# Side-chain changes in a minibinder against an AAA family ATPase

A tryptophan on a target helix was the landmark of this site on an AAA family ATPase. Around it lay leucines and a phenylalanine, bordered by arginines and a glutamate. The starting design, a helical minibinder of 77 residues, met this surface mainly with its first, third and fourth helices.

Target sequence: MTTLHLMVGLPGAGKTTLARQLAAEQRALRLTPDEWMIPLFGAPDVNGRRDVLEGRMLALALEAVRLGIDVVLDFGCWSRDERSAVRSLTEAAGAVFRLVYLPVEPAAQRARIDRRREPALRIGDAELAQARALFEEPDRAETDGRAVDNPPAGSASWEEWAAARWPGLTQN

Starting minibinder: LYDKLLPLVVSQDKDDLKNVPAEKVEKFVDKIVEHFMKFLAKHSDDSEEELEEYRKNMRKILMKLVKEHIENIKKNS

All structures and outcomes were computed rather than measured, with binding judged by how a structure prediction model rated each interface. Every mutant was built on and compared with the baseline, the best design up to that point. All changes were in the binder.

## Aspartate 46 to glutamate

Binder Asp46, in a loop, formed a salt bridge with target Arg49. Lengthening it to glutamate left predicted affinity about the same. Glu46 kept the bridge, suggesting that either acid could reach the flexible arginine. The change was not kept.

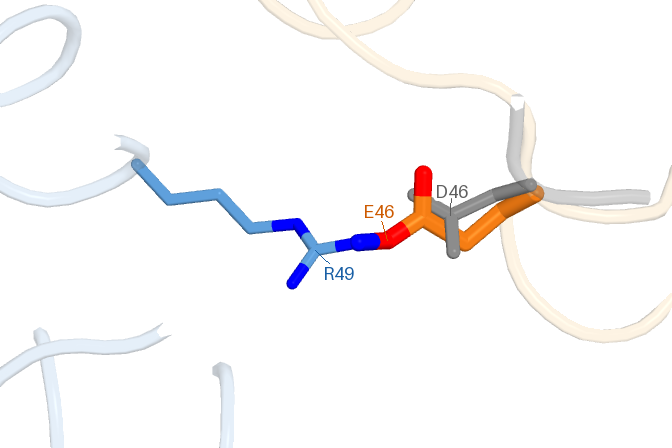
Aspartate 46 to glutamate beside target Arg49, with the old side chain gray, the new one orange and target residues blue. The close-ups each come from a single predicted structure, whose polar contacts are dashed; some don't hold up in repeat predictions, and the text doesn't count them.

## Tyrosine 2 to phenylalanine

In the first helix, binder Tyr2 hydrogen-bonded to target Arg56. The phenylalanine mutant ranked level with the baseline and was set aside. Its ring packed against target Leu60 and Glu63, perhaps offsetting the lost hydrogen bond.

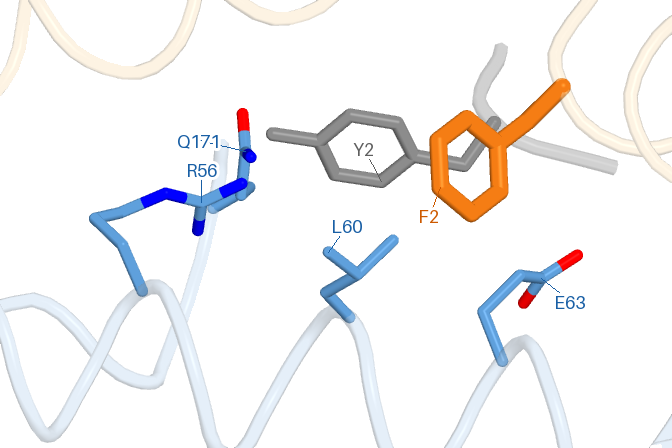
Tyrosine 2 to phenylalanine, with target Arg56, Leu60 and Glu63.

## Leucine 40 to tryptophan

Binder Leu40, in the third helix, rested against target Phe41 and Arg49. Tryptophan was computed to be neutral, so leucine stayed. The indole touched target Phe41, Val52 and Leu53, and binder His35 gained a hydrogen bond to target Arg56. There was apparently room for a large ring, but little reward.

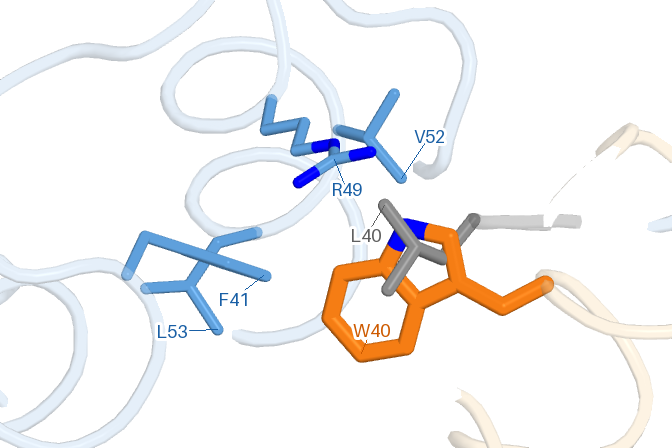
Leucine 40 to tryptophan, with target Phe41, Arg49, Val52 and Leu53.

## Leucine 40 to tyrosine

The same leucine, beside target Phe41 and Arg49, was replaced by tyrosine. This mutant came out behind in the prediction and was dropped. Its pose was too uncertain to assign contacts. Since tryptophan had been tolerated, size alone was an unlikely cause; the hydroxyl may have suited this greasy patch poorly.

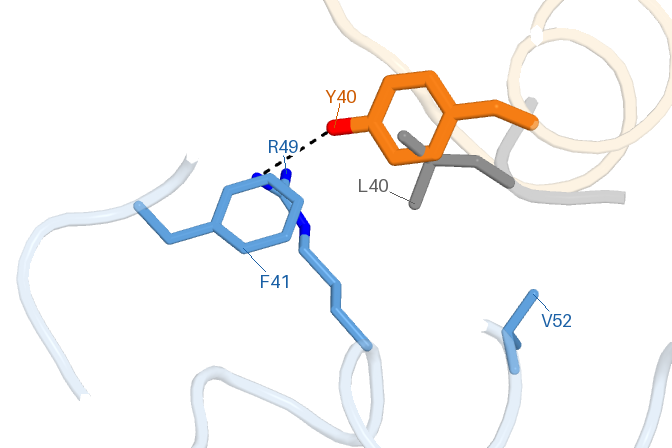
Leucine 40 to tyrosine, with target Phe41, Arg49 and Val52.

## Leucine 65 to tyrosine

Binder Leu65, in the fourth helix, packed against Leu29 on a target strand. Tyrosine was predicted to weaken binding and was rejected. The model could not place the mutant reliably, so a preference for a compact nonpolar side chain here remained an inference.

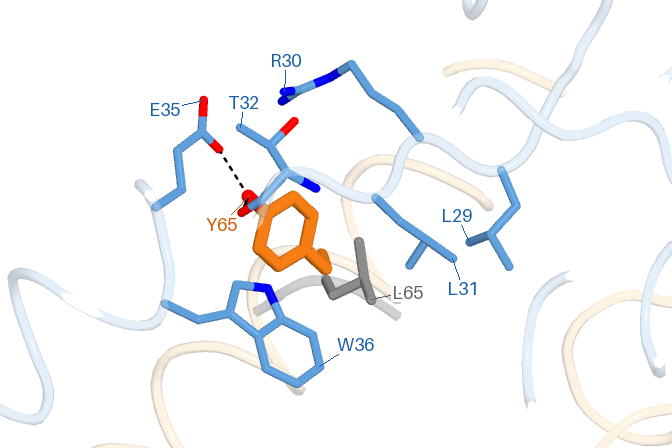
Leucine 65 to tyrosine, with target Leu29, Arg30, Glu35 and Trp36.

## Tyrosine 2 to phenylalanine, methionine 58 to glutamine and leucine 62 to phenylalanine

Binder Tyr2 bonded to target Arg56. In the fourth helix, Met58 and Leu62 both touched target Trp36, and Met58 also met target Leu40. With all three replaced, predicted affinity was lower, and the baseline stood. No dependable pose emerged. Phe2 alone had been neutral, and a polar glutamine against the tryptophan was a plausible liability, but it was never tested separately.

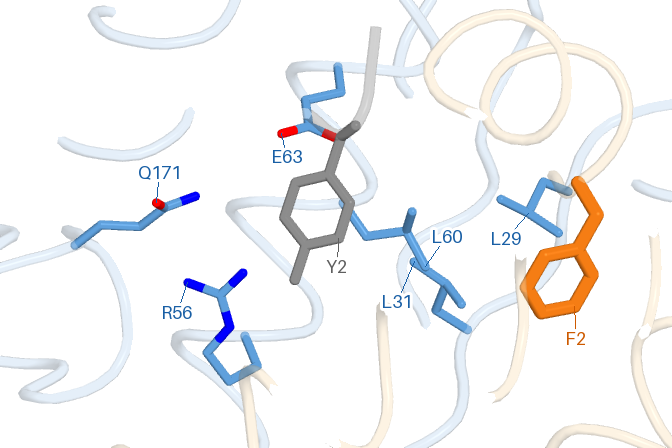
Tyrosine 2 to phenylalanine, with the mutant laid onto the baseline pose near target Arg56, Leu60 and Glu63.

## Valine 10 to phenylalanine

Binder Val10, in the first helix, touched target Ile69. Phenylalanine came out far ahead in the prediction and entered the baseline. The ring reached both Ile69 and Leu29 of the target, probably covering a hydrophobic patch that valine was too short to span. Nearby, binder Gln12 gained hydrogen bonds with target Arg27, while binder His69 lost contact with target Leu29.

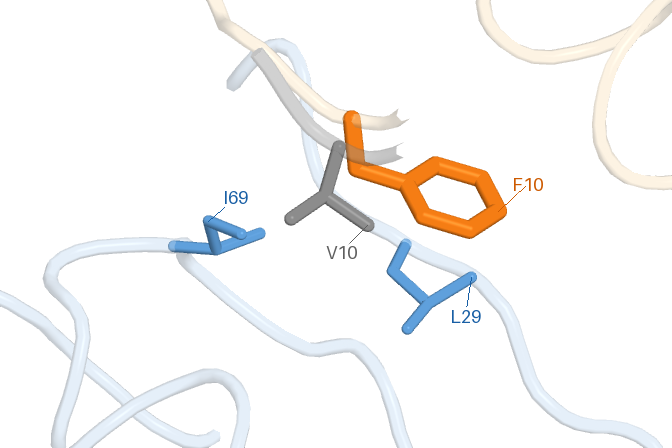
Valine 10 to phenylalanine, with target Leu29 and Ile69.

## Aspartate 3 to serine, proline 7 to aspartate and phenylalanine 10 to tyrosine

Binder Asp3 grazed target Glu63 and Leu67, Pro7 grazed Leu67 and Ile69, and Phe10 lay on Leu29 and Ile69. The combined changes were computed to be strongly unfavorable and were discarded. Ser3 hydrogen-bonded through its backbone to target Glu63, Asp7 found no lasting partner, and Tyr10 kept the ring's contacts while adding target Ala28. Binder Gln12, however, lost its hold on target Arg27. A charge or hydroxyl beside the nonpolar patch may have been costly, though no single change could be blamed.

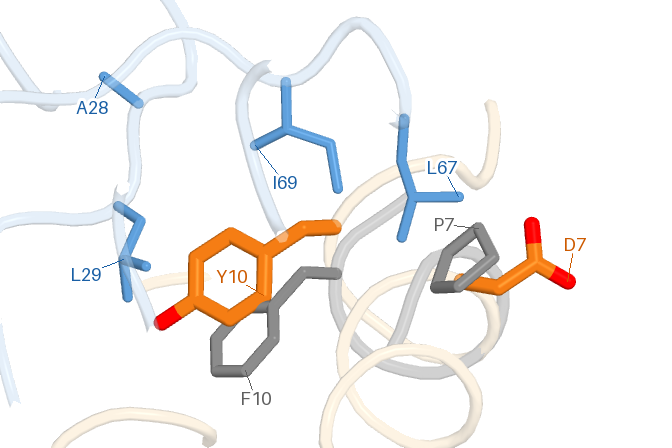
Phenylalanine 10 to tyrosine and proline 7 to aspartate, with target Ala28, Leu29, Leu67 and Ile69.

## Phenylalanine 39 to alanine

Binder Phe39, in the third helix, touched target Arg56 and the tail residues Gly168, Thr170 and Gln171. Trimming it to alanine was predicted to strengthen binding, and this mutant became the baseline. Ala39 retained only Arg56. Binder Gln12 gained a hydrogen bond to the backbone of target Gln26, but packing was lost elsewhere, including that of binder Phe10 on target Ile69. The contacts did not readily explain the gain; possibly the ring had crowded the target's tail.

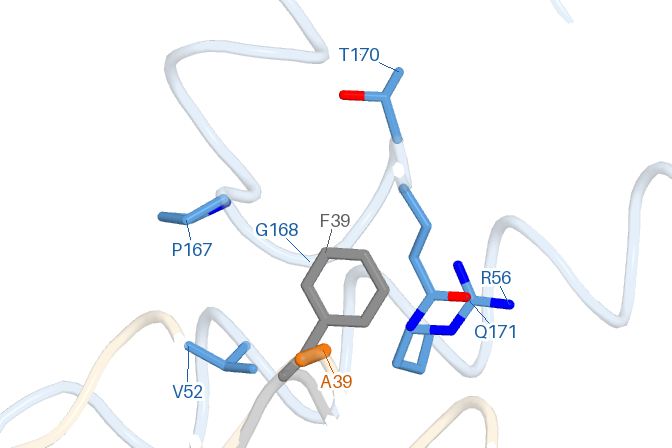
Phenylalanine 39 to alanine, with target Arg56, Gly168, Thr170 and Gln171.

## Lysine 38 to leucine

Binder Lys38, in the third helix, only brushed target Gln171 and Asn172. Leucine made no real difference to the prediction and was not adopted. It formed no persistent contact, consistent with a peripheral position.

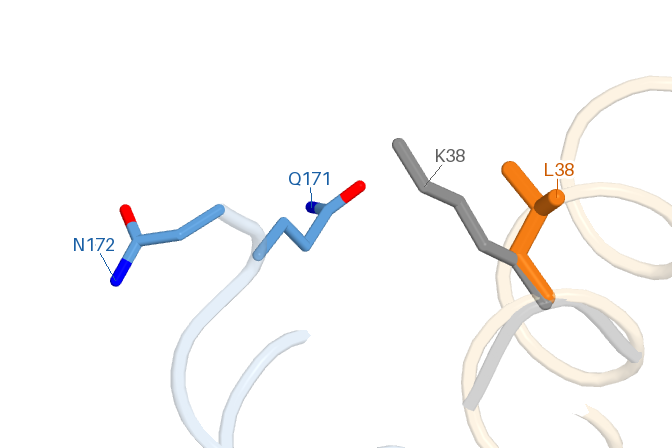
Lysine 38 to leucine, with target Gln171 and Asn172.

## Aspartate 3 to glutamate, proline 7 to lysine and leucine 62 to phenylalanine

Binder Asp3 sat near the like charge of target Glu63, Pro7 skimmed target Leu67 and Ile69, and Leu62 touched target Trp36. The triple mutant ranked higher and replaced the baseline. Glu3 packed against target Leu67, Lys7 stayed marginal, and Phe62 bridged target Trp36 and Leu60. Binder Tyr2 gained a hydrogen bond to target Glu63, and Phe10 regained target Ile69.

Eased repulsion, removal of a helix-straining proline and broader aromatic packing could each have contributed. Phe62 had also been in an unfavorable combination, so its individual effect remained unresolved.

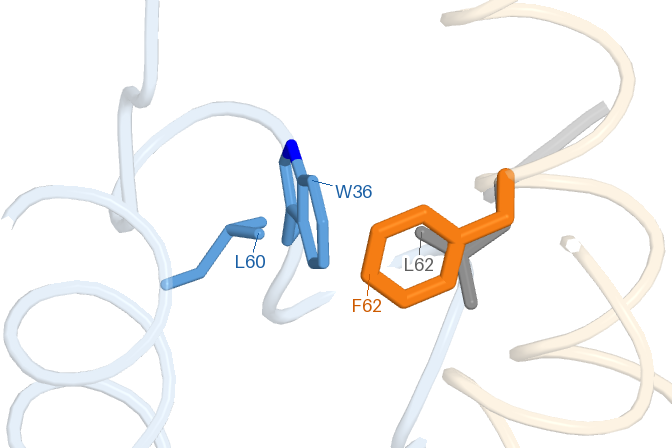
Leucine 62 to phenylalanine, with target Trp36 and Leu60.

## Leucine 5 to glutamine

Binder Leu5, in the first helix, had no regular contact with the target. Predicted affinity barely moved with glutamine, and leucine was retained. Gln5 also stayed clear of the target, which probably explained the tolerance.

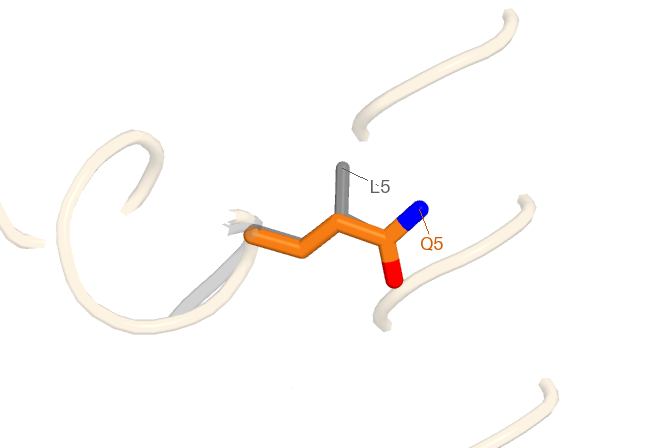
Leucine 5 to glutamine, with no target residue close enough to be drawn.

## Lysine 38 to aspartate

Binder Lys38 still lay at the fringe of target Gln171 and Asn172. Reversing its charge gave an essentially unchanged ranking, so lysine remained. Like leucine, aspartate found no stable partner, suggesting that this side chain mattered little.

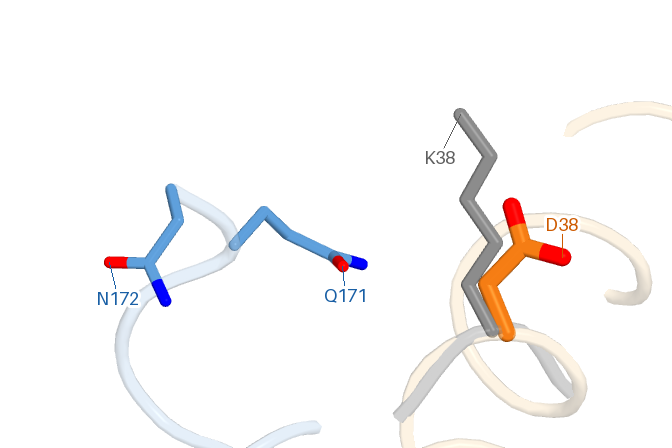
Lysine 38 to aspartate, with target Gln171 and Asn172.

## Asparagine 57 to isoleucine

Binder Asn57, in the fourth helix, hydrogen-bonded to the backbone of target Pro39 and Leu40. Isoleucine came out even in the prediction and was not carried forward. It packed against the same residues, apparently trading polar bonds for nonpolar contact of similar worth.

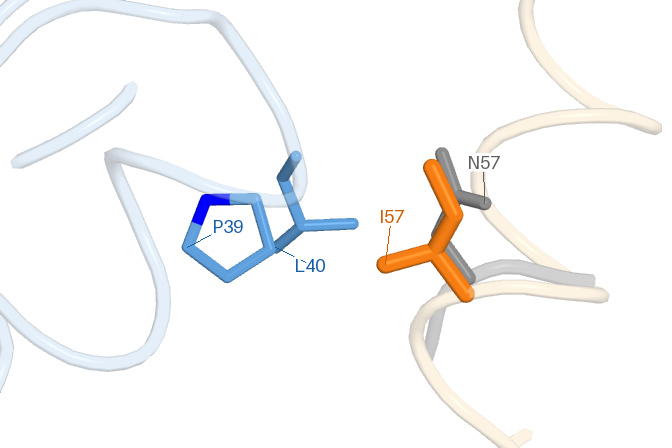
Asparagine 57 to isoleucine, with target Pro39 and Leu40.

## Leucine 6 to tryptophan

Binder Leu6, in the first helix, nestled against target Leu60, Glu63 and Leu67. With tryptophan, predicted affinity was much lower, and the change was rejected. Trp6 added target Ala64 and Ile69 and hydrogen-bonded to Glu63, but binder Gln12 lost its bonds to target Gln26 and Asp70. The bulky ring may have shifted the helix, disturbing the loop that followed it.

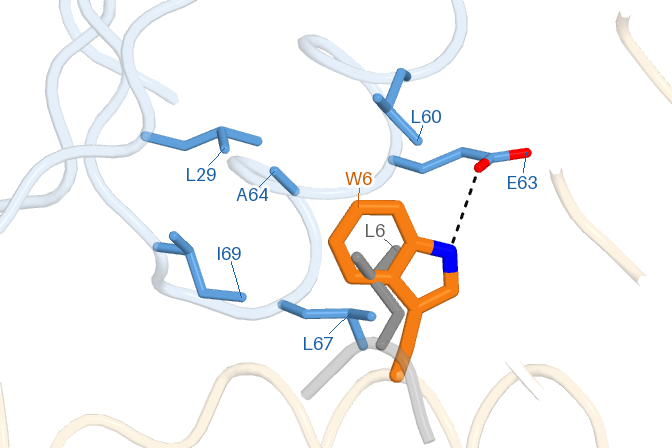
Leucine 6 to tryptophan, with target Leu60, Glu63, Ala64, Leu67 and Ile69.

## Glutamate 3 to arginine

Binder Glu3 leaned on target Leu67. Arginine ranked about equally and was passed over. It made only slight contact with Leu67 and no salt bridge to target Glu63, suggesting that charge here was not decisive in this baseline.

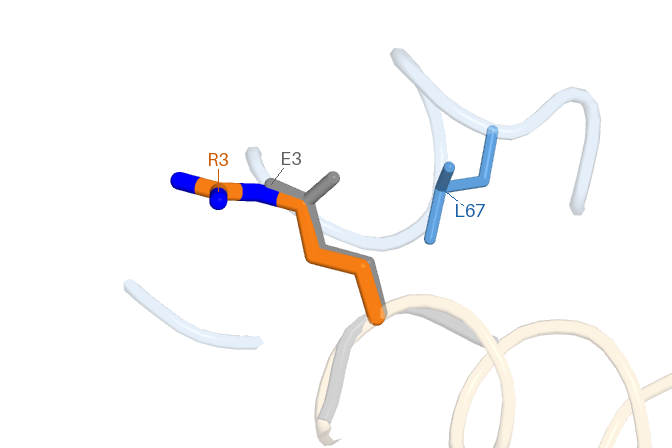
Glutamate 3 to arginine, with target Leu67.

## Histidine 35 to phenylalanine, leucine 65 to arginine and histidine 69 to leucine

The backbone of binder His35 hydrogen-bonded to target Gln171, Leu65 packed against target Leu29 and Trp36, and His69 grazed target Arg27 and Ala28. This mutant fell far behind in the prediction and was not kept. Phe35 lay against target Arg56, Ala59 and Leu60, while Leu69 made no consistent contact. Arg65 formed a salt bridge with target Glu35 but approached the like charge of Arg30 and gave up leucine's packing. Binder Tyr2 and Gln12 also lost hydrogen bonds. The earlier tyrosine result made position 65 a suspect, although these changes were not separated.

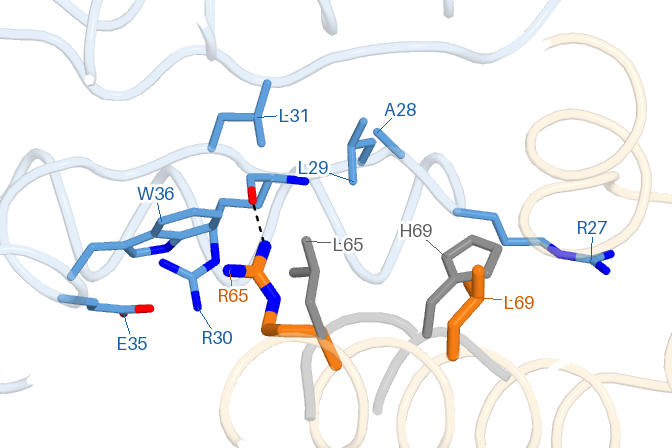
Leucine 65 to arginine and histidine 69 to leucine, with target Arg27, Ala28, Leu29, Arg30, Glu35 and Trp36.

## Lysine 7 to arginine

Binder Lys7 lightly touched target Leu67 and Ile69. Arginine was computed to be neither favorable nor unfavorable, and lysine stayed. Arg7 packed against Leu67, suggesting that either long, basic side chain suited this edge.

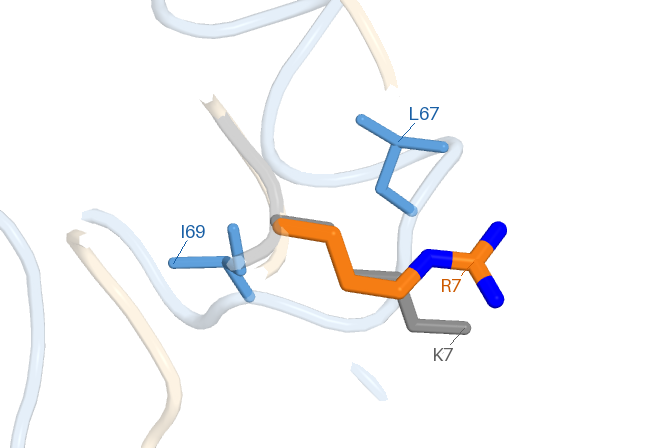
Lysine 7 to arginine, with target Leu67 and Ile69.

## The final design

The best design carried aspartate 3 to glutamate, proline 7 to lysine, valine 10 to phenylalanine, phenylalanine 39 to alanine and leucine 62 to phenylalanine. It ranked far higher than the start, with a confidently predicted interface.

Final minibinder: LYEKLLKLVFSQDKDDLKNVPAEKVEKFVDKIVEHFMKALAKHSDDSEEELEEYRKNMRKIFMKLVKEHIENIKKNS

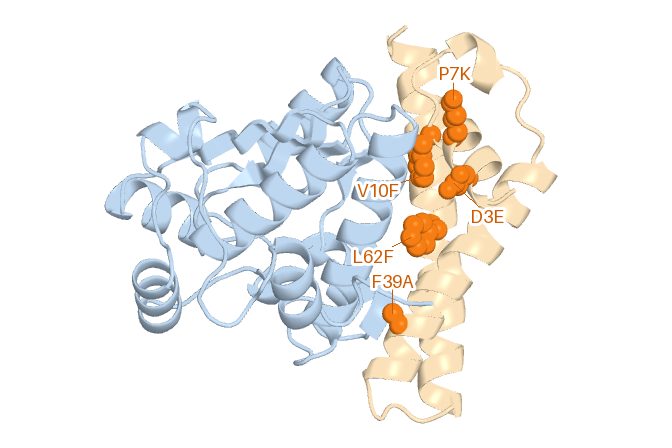
The final complex, with the target pale blue, the binder pale orange and side chains that differ from the start as orange spheres.

## What the predictions favored for this target

The predictions favored nonpolar side chains sized to each patch. The clearest gain came from phenylalanine at binder position 10, over target Leu29 and Ile69. Leucine suited position 6, against target Leu60 and Leu67, and alanine outranked phenylalanine at 39, beside target Arg56. Binder Met58, Ile61, Phe62 and Leu65 surrounded target Trp36, while binder Phe36 and Leu40 covered the stretch from target Phe41 to Met57.

Polar contacts lined the edges. Either acid at binder position 46 paired with target Arg49. Binder Gln12 bonded to target Gln26, Arg27 and Asp70; it was never changed, but lost hydrogen bonds in every steep predicted decline. Positions 5 and 38 tolerated the replacements tried.

The predictions argued against tryptophan at binder position 6 and tyrosine at 40 or 65. Aspartate at 7, tyrosine at 10, glutamine at 58 and arginine at 65 warranted caution, having appeared only in unfavorable combinations. Added contacts alone were a poor guide to predicted affinity.